Side-chain changes in a minibinder against an archaeal GTP-binding protein

The target is a GTP-binding protein from Archaea, possibly a single domain of it, with this sequence: MGDPQSVHIKMVIIGDGAVGKTSIAKRYLREGYRKEYIRTIGADFYMQKRIYGLELDSFTIHWMIWDLSGQATFNNVRKMFYKGAKAALLVFDISRPETYYNLPNWINEFWQKAGGSYPFVLVANKSDLRGTEYDNVPRSSGKKYAKILSEYAGFEVPCIETSALENWNIDESFRKLTNVIFEWAKRASLI

The binder is a three-helix design of 65 residues, which starts as: SVEEFKRLFEEAIKDFSPEEQPVVREMVDLEARMLFEGINSPEKLRRWSELLKELFRLFEERAKQ

Co-folded model of the target and the binder:
């Protein structure tokens, strides 16, 4: 007798350093239930149970936030953090174009180390900087890349603009990820 | 399931030294149980964090050789 209302999903939040991965996770945790947090060298670990609306059953999400600046000697630990992950938020900073250009490297690492082409959402963070001198990666760039990725992957890869500072679209990024996970699972005949 | 999750790591564990492998095996067991058996395990999360610090210490010792 299983509980079809509970889903256990490991996911990761990935992207270059200082793109706001930790801030996104912390913002999301403020509104969740049953919060667990530990800061470690090179990685933060978060656990949260979150219940979504009437069309989506209750489920449990585990997040790992990976930010291992300058720790090349820890590749086997990085592999461990990806193992069993079935979804990701892939984050770049709209004020720093190099974080956008590095996205293919993160996608390759995620799919290689997780062991499959699992779903993710592209997150264009720090959107509070739109209209300032730091507005350096156009909205169209994220949307165009998400379309290319969707065609390549064979499933939808959404792009969403967020601001951890202003708490803009943080919940929506996780909601979109949840939707893509369930649609991906339906296509794979897993649900 | 806990056992299916742990099996995902069997090949990855081989990338660690014999001294490191017991540490990694306990970390994997703790993660699997936290994921599937309950979020309410501050002792498990604390233990997992201590094991990660020990693993990094072992890495640094090996790098000095």
């Amino acid at each position: 007798m299983g509980d079809p209302q509970s889903v256990h999903i490991k996911m990761v939040i990935i992207g270059d350093g200082a793109v706001g991965k930790t801030s996104i996770a912390k913002r999301y945790l403020r509104e969740g239930y049953r919060k667990e947090y530990i800061r470690t060298i090179g990685a933060d670990f978060y656990m949260q149970k979150r219940i979504y609306g009437l069309e989506l059953d209750s489920f449990t999400i585990h997040w790992m936030i990976w930010d291992l600046s300058g720790q090349a000697t820890f590749n086997n630990v990085r592999k461990m953090f990806y193992k069993g992950a079935k979804a990701a938020l892939l984050v770049f900073d709209i004020s720093r174009p190099e974080t956008y250009y590095n996205l293919p490297n993160w996608i390759n690492e995620f799919w290689q180390k997780a062991g499959g082409s699992y779903p993710f959402v592209l997150v264009a963070n720090k959107s509070d900087l739109r209209g300032t001198e730091y507005d350096n990666v156009p909205r169209s760039s994220g949307k165009k890349y998400a379309k290319i990725l969707s065609e390549y992957a064979g499933f939808e890869v959404p792009c969403i603009e967020t601001s951890a500072l202003e708490n803009w679209n943080i919940d929506e990024s996780f909601r979109k990820l949840t939707n893509v996970i369930f649609e991906w699972a339906k296509r794979a005949s897993l649900i | 399931s806990v056992e299916e999750f742990k099996r995902l790591f069997e090949e990855a564990i081989k990338d660690f030294s014999p001294e490191e492998q017991p540490v990694v095996r306990e970390m994997v067991d703790l993660e699997a149980r936290m994921l599937f058996e309950g979020i309410n395990s501050p002792e498990k999360l604390r233990r997992w964090s201590e094991l990660l610090k020990e693993l990094f210490r072992l890495f640094e010792e090996r790098a000095k050789q």

The site on the target combines strand residues (including H8, K10, F45, M47, M64 and W66), a helix carrying N76, V77, K79 and M80, and loop residues such as T40, F74 and K83. Every structure and outcome here is computed, not measured. Each variant is built on the best design so far, the incumbent, and compared with it.

1. Predicted affinity for the M27->I plus M34->Q variant goes down sharply. In the incumbent, binder M27 rests on target M80, and binder M34 on target F45 and M47. The variant cannot be placed reliably, so there are no new contacts to read. A polar amide may suit that greasy patch poorly, but either change could be responsible.

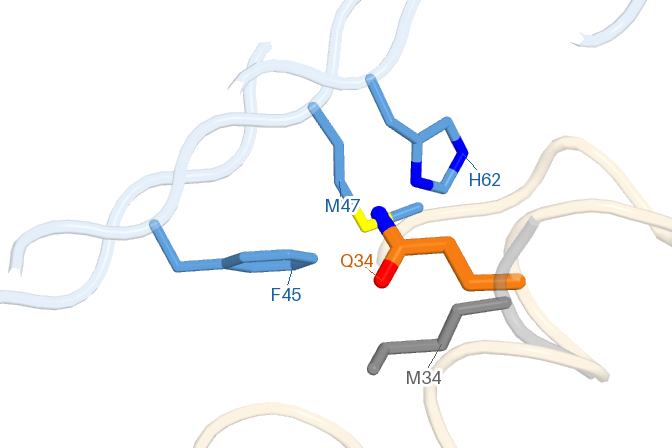
M34->Q laid onto the earlier pose near target F45, M47 and H62, with the old side chain gray, the new one orange and target residues blue. Only one of the repeated predictions is pictured each time, with dashes for its possible hydrogen bonds; a bond that most other predictions lack is treated as absent in the text.

2. When I39->V is applied, binding should persist about unchanged. This binder loop residue only grazes target R34 and K49, and valine makes no lasting contact, so there seems to be little to lose. The starting design remains the incumbent.

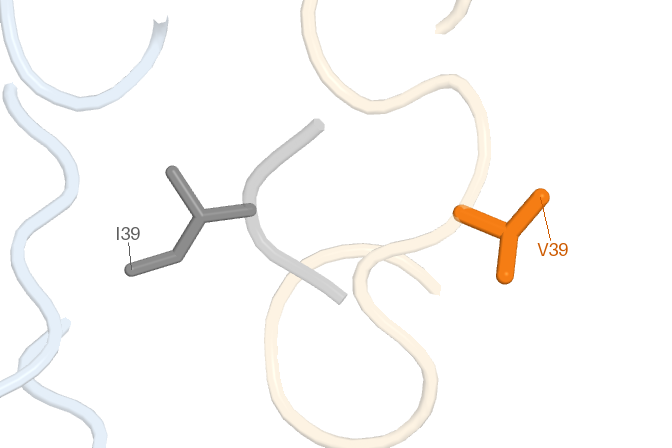
I39->V, with the old binder laid onto the new pose.

3. The thing to know about F59->L is that it greatly strengthens the predicted interaction. Phenylalanine lies against target F74 and V77, while leucine keeps only F74. Binder E60 now reaches target F74 too, and binder D15 gains a backbone hydrogen bond to target N76, though binder S49 leaves target I38. The smaller side chain may let this end of the binder settle better. L59 is carried forward.

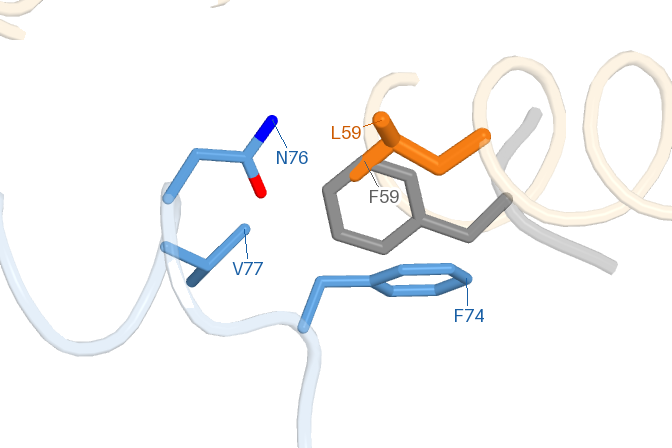
F59->L beside target F74, N76 and V77.

4. If I had to sum up the prediction for S41->V in a word, it'd be better. Serine, at the start of binder helix 3, hardly reaches target E36, whereas valine sits against target R34 and M47. Its methyl groups plausibly suit the methionine and the arginine's hydrocarbon stem. V41 joins the incumbent.

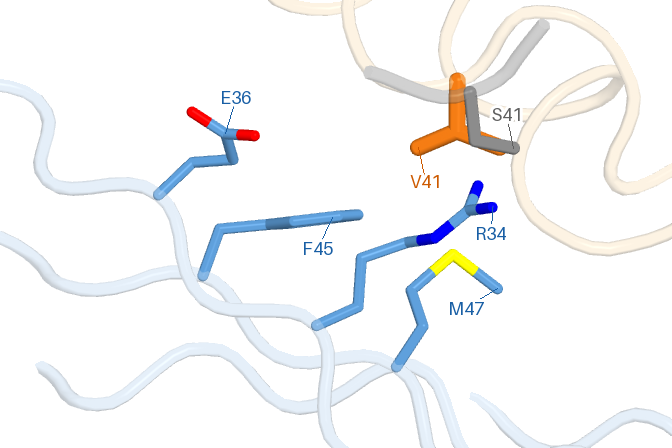
S41->V with target R34, E36, F45 and M47.

5. Predicted affinity for the F16->Q variant drops a long way. The binder's loop phenylalanine covers target N76 and M80. Glutamine hydrogen-bonds to N76 but gives up M80, and neighboring binder D15 loses both its backbone bond to target N76 and its salt bridge to target K79. The new bond apparently cannot repay those losses.

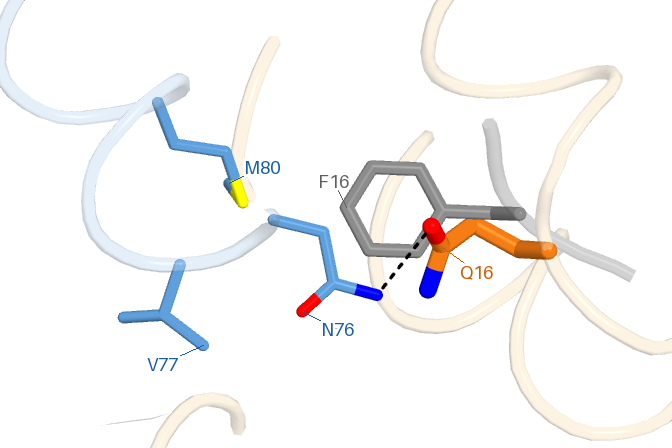
F16->Q with target N76, V77 and M80.

6. When E31->Y and E60->I are applied together, binding should weaken severely. Binder E31 forms a salt bridge with target K10, hydrogen-bonds to target W66 and touches target M64, while binder E60 leans on target F74. No trustworthy pose emerges for the variant. I suspect the lost charge pair, although this variant cannot separate the changes.

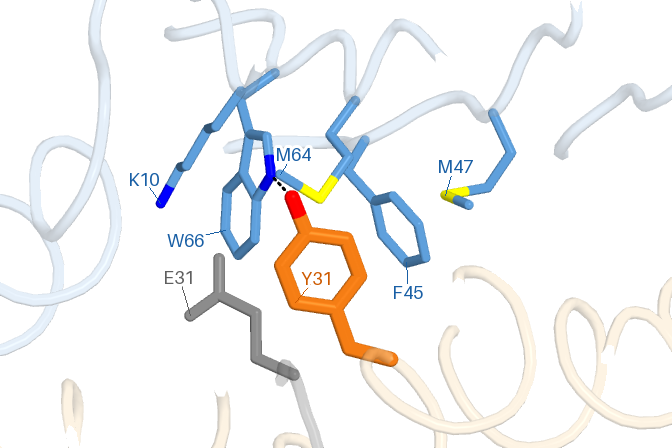
E31->Y among target K10, F45, M47, M64 and W66.

7. The thing to know about L45->F is that it leaves the predicted interaction roughly alone. Leucine already meets target E36, I38 and F45, and the ring keeps these while adding target W66. Either hydrophobe seems adequate, and the incumbent keeps leucine.

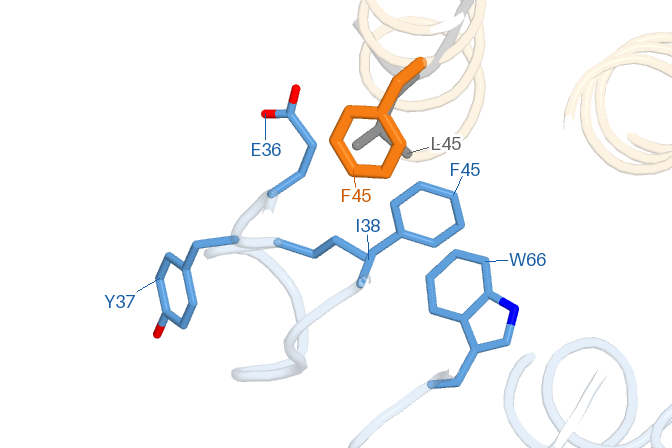
Binder L45->F with target E36, Y37, I38, F45 and W66.

8. In a word, the prediction for L8->E is neutral. Leucine's packing against target K83 gives way to a salt bridge with target K86. That looks like an even trade beside these lysines, and the change is not kept.

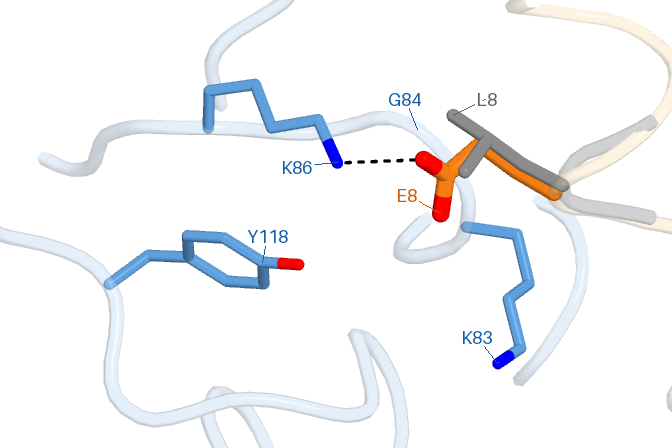
L8->E near target K83, G84, K86 and Y118.

9. Predicted affinity for the L59->P variant falls steeply. Leucine's contact with target F74 has no counterpart to inspect, because the variant finds no convincing pose. Proline lacks the backbone NH that a helix needs, so it probably distorts binder helix 3.

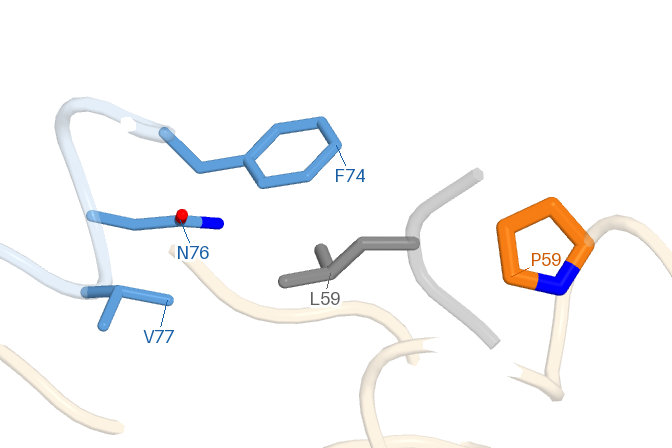
L59->P laid onto the earlier pose near target F74, N76 and V77.

10. When A12->L and F56->I are applied, binding should strengthen. Binder A12 only brushes target K79 and K83, while leucine reaches onto target K79 and M80. At binder position 56, isoleucine retains target T40 and V77 but gives up I41 and F74. Filling space beside the target helix is a plausible benefit, but neither change is tested alone. Both enter the incumbent.

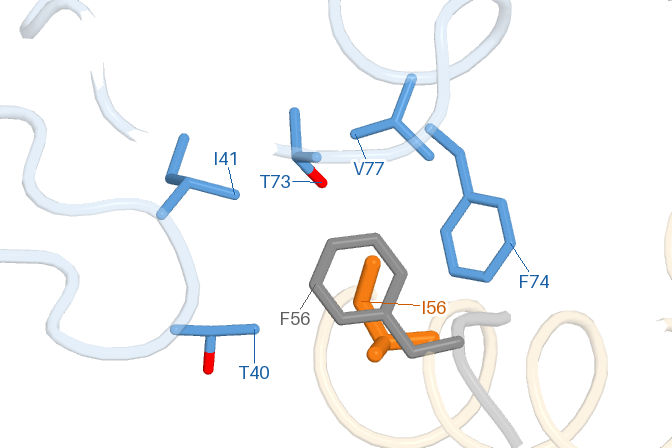
F56->I with target T40, I41, T73, F74 and V77.

11. The thing to know about L35->M with I56->E is that the pair greatly weakens the modelled interaction. Methionine keeps leucine's contacts with target H8 and M64 and adds I9 and K10. Glutamate leaves target T40 and V77 for F74, and binder D15 loses its bond to target N76. A charge on a largely nonpolar patch is the likelier culprit, though the effects are not separated.

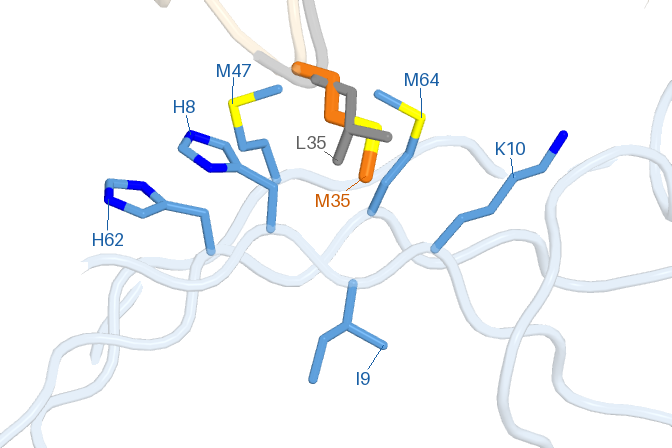
L35->M among target H8, I9, K10, M47, H62 and M64.

12. If I had to sum up L8->E on the current incumbent, the predicted verdict would be neutral. This time glutamate preserves the packing on target K83 as well as pairing with target K86. An exposed salt bridge may gain little over contact with water. Leucine stays.

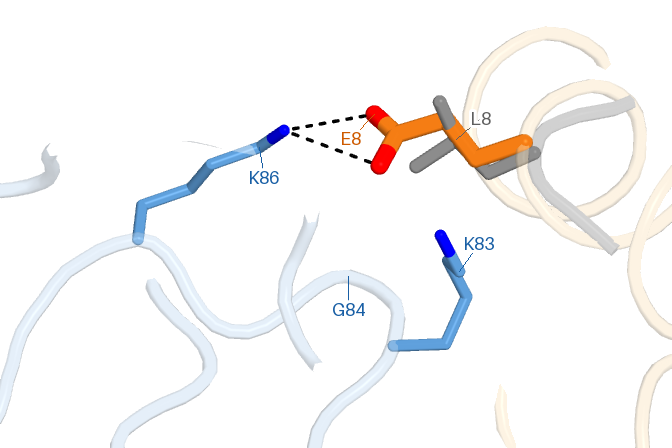
L8->E beside target K83, G84 and K86.

13. Predicted affinity for the E31->Q variant goes down drastically. Glutamine has nearly glutamate's shape and can still hydrogen-bond, but it cannot form the salt bridge to target K10, and the binder no longer docks with any certainty. Such a conservative change points to the negative charge itself as what matters.

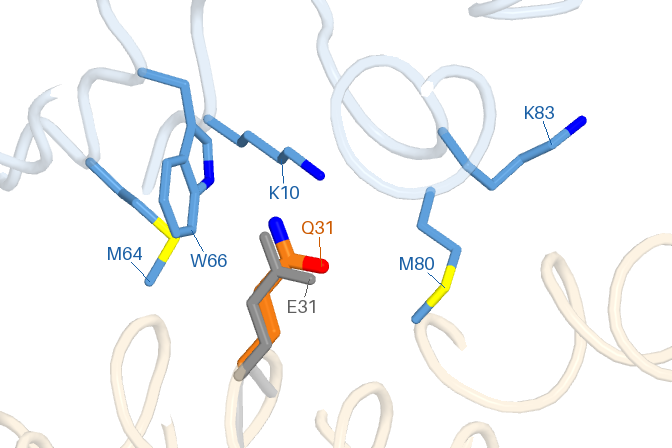
E31->Q laid onto the earlier pose near target K10, M64, W66, M80 and K83.

14. When F9->E is applied, binding should weaken a great deal. The ring lies across target M80 and K83, whereas glutamate holds on to nothing. New salt bridges, from binder E4 to target K86 and binder E11 to target K83, apparently cannot replace the hydrophobic cover.

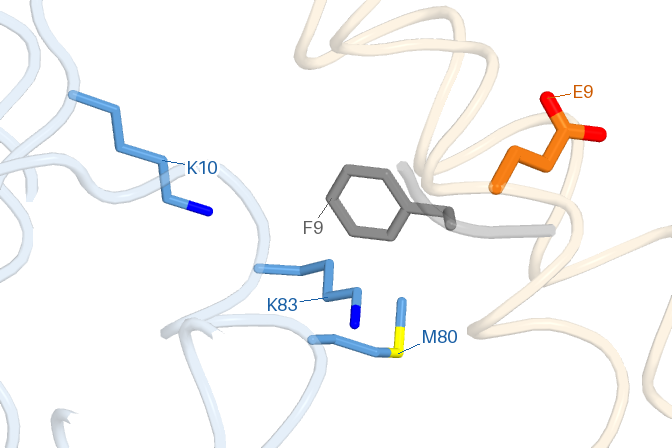
F9->E with target K10, M80 and K83.

15. The thing to know about E31->F is that it badly weakens the predicted interaction. The ring fits against target F45, M64 and W66, but the salt bridge to target K10 and the hydrogen bond to W66 vanish. Binder F16 and V24 also come off target M80. Nonpolar packing seems no substitute for the carboxylate.

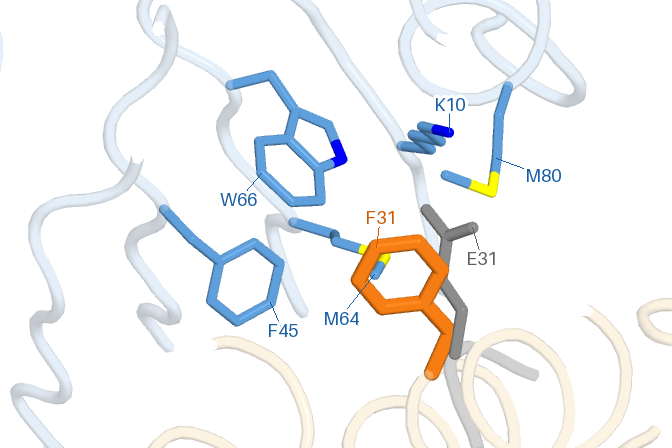
E31->F among target K10, F45, M64, W66 and M80.

16. In a word, F36->W is computed to be neutral. Either ring rests on target H8, with some contacts reshuffled elsewhere. The larger ring appears to offer nothing extra, so the incumbent keeps phenylalanine.

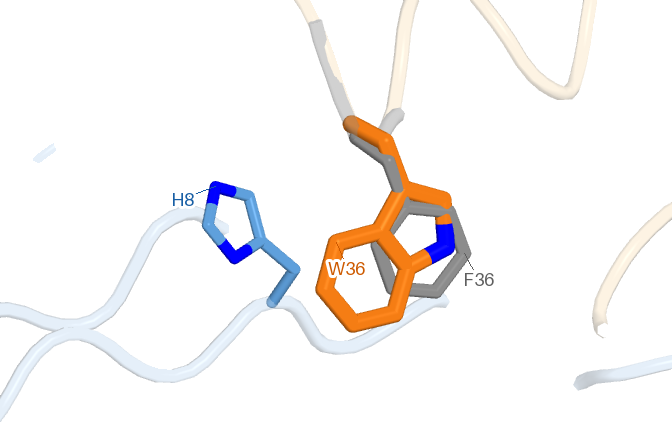
F36->W beside target H8.

17. Predicted affinity for the F5->R plus L59->P variant goes far down. Binder F5 lies along target K10, but arginine makes no stable contact. Proline gives up leucine's hold on target F74 and merely skims target N76. Since proline alone does heavy damage in variant 9, arginine's share is unclear.

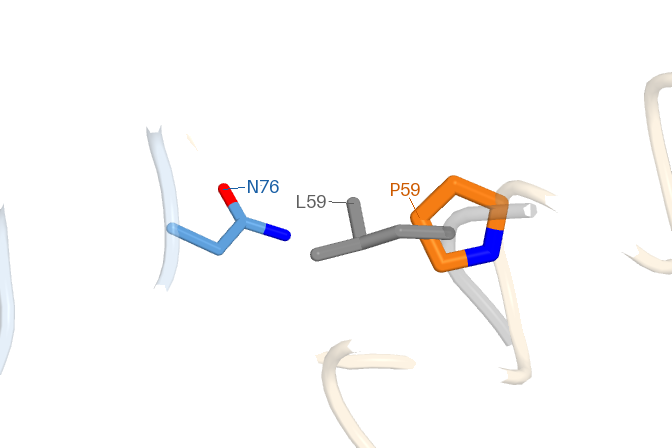
L59->P near target N76, with the old binder laid onto the new pose.

18. When L59->Y is applied, binding should weaken sharply. Tyrosine touches target F74 as leucine does, but binder I56 loses target V77 and binder E60 loses target F74. Together with variant 3, this suggests that an aromatic ring here is too bulky for its neighbors to seat well.

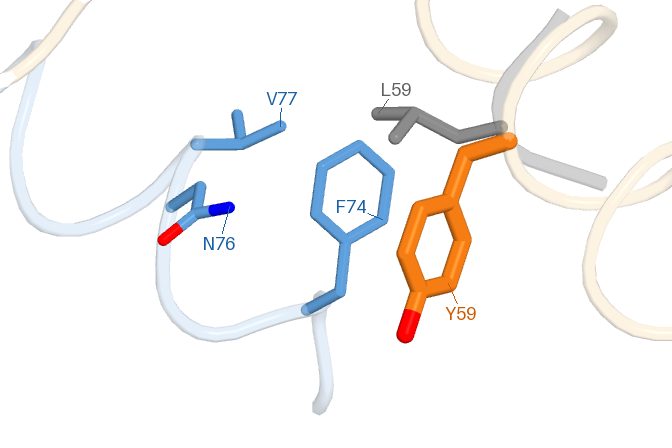
L59->Y with target F74, N76 and V77.

The best design overall is variant 10, which carries A12->L, S41->V, F56->I and F59->L. It is predicted to bind far better than the start, with a confidently modelled interface. Its sequence is: SVEEFKRLFEELIKDFSPEEQPVVREMVDLEARMLFEGINVPEKLRRWSELLKELIRLLEERAKQ

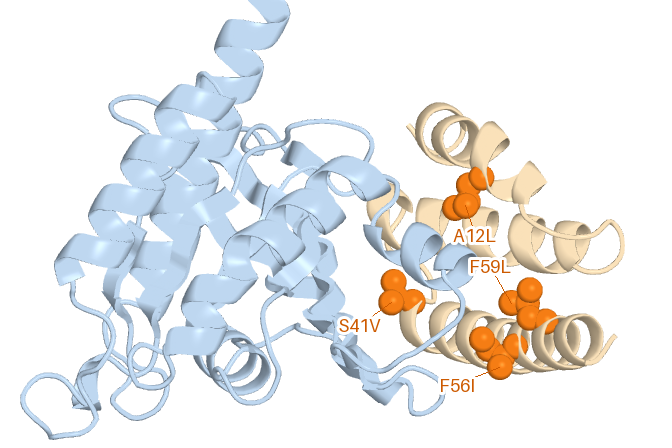
The final complex, with the target pale blue, the binder pale orange and side chains that differ from the start as orange spheres.

For this target, the predictions favor a mostly hydrophobic face around a well-placed charge. That charge is binder E31, which pairs with target K10 and hydrogen-bonds to target W66. Binder F9 and F16 cover target M80, joined by binder L12, V24 and M27, while binder D15 engages target N76 and K79. Along the target strands, binder M34, L35, F36, L45 and W48 supply packing, and valine is preferred to serine at binder position 41. Near target F74 and V77, the favored design has medium aliphatic side chains, L59 and I56, although I56 is supported only in combination with L12.

The predictions argue against removing the charge at binder position 31, putting polar residues at 9 or 16, and using proline or an aromatic ring at 59. Glutamine at 34 and glutamate at 56 are also suspect, but only from paired changes. Binder positions 8, 36, 39 and 45 tolerate the substitutions tried, with no clear predicted gain.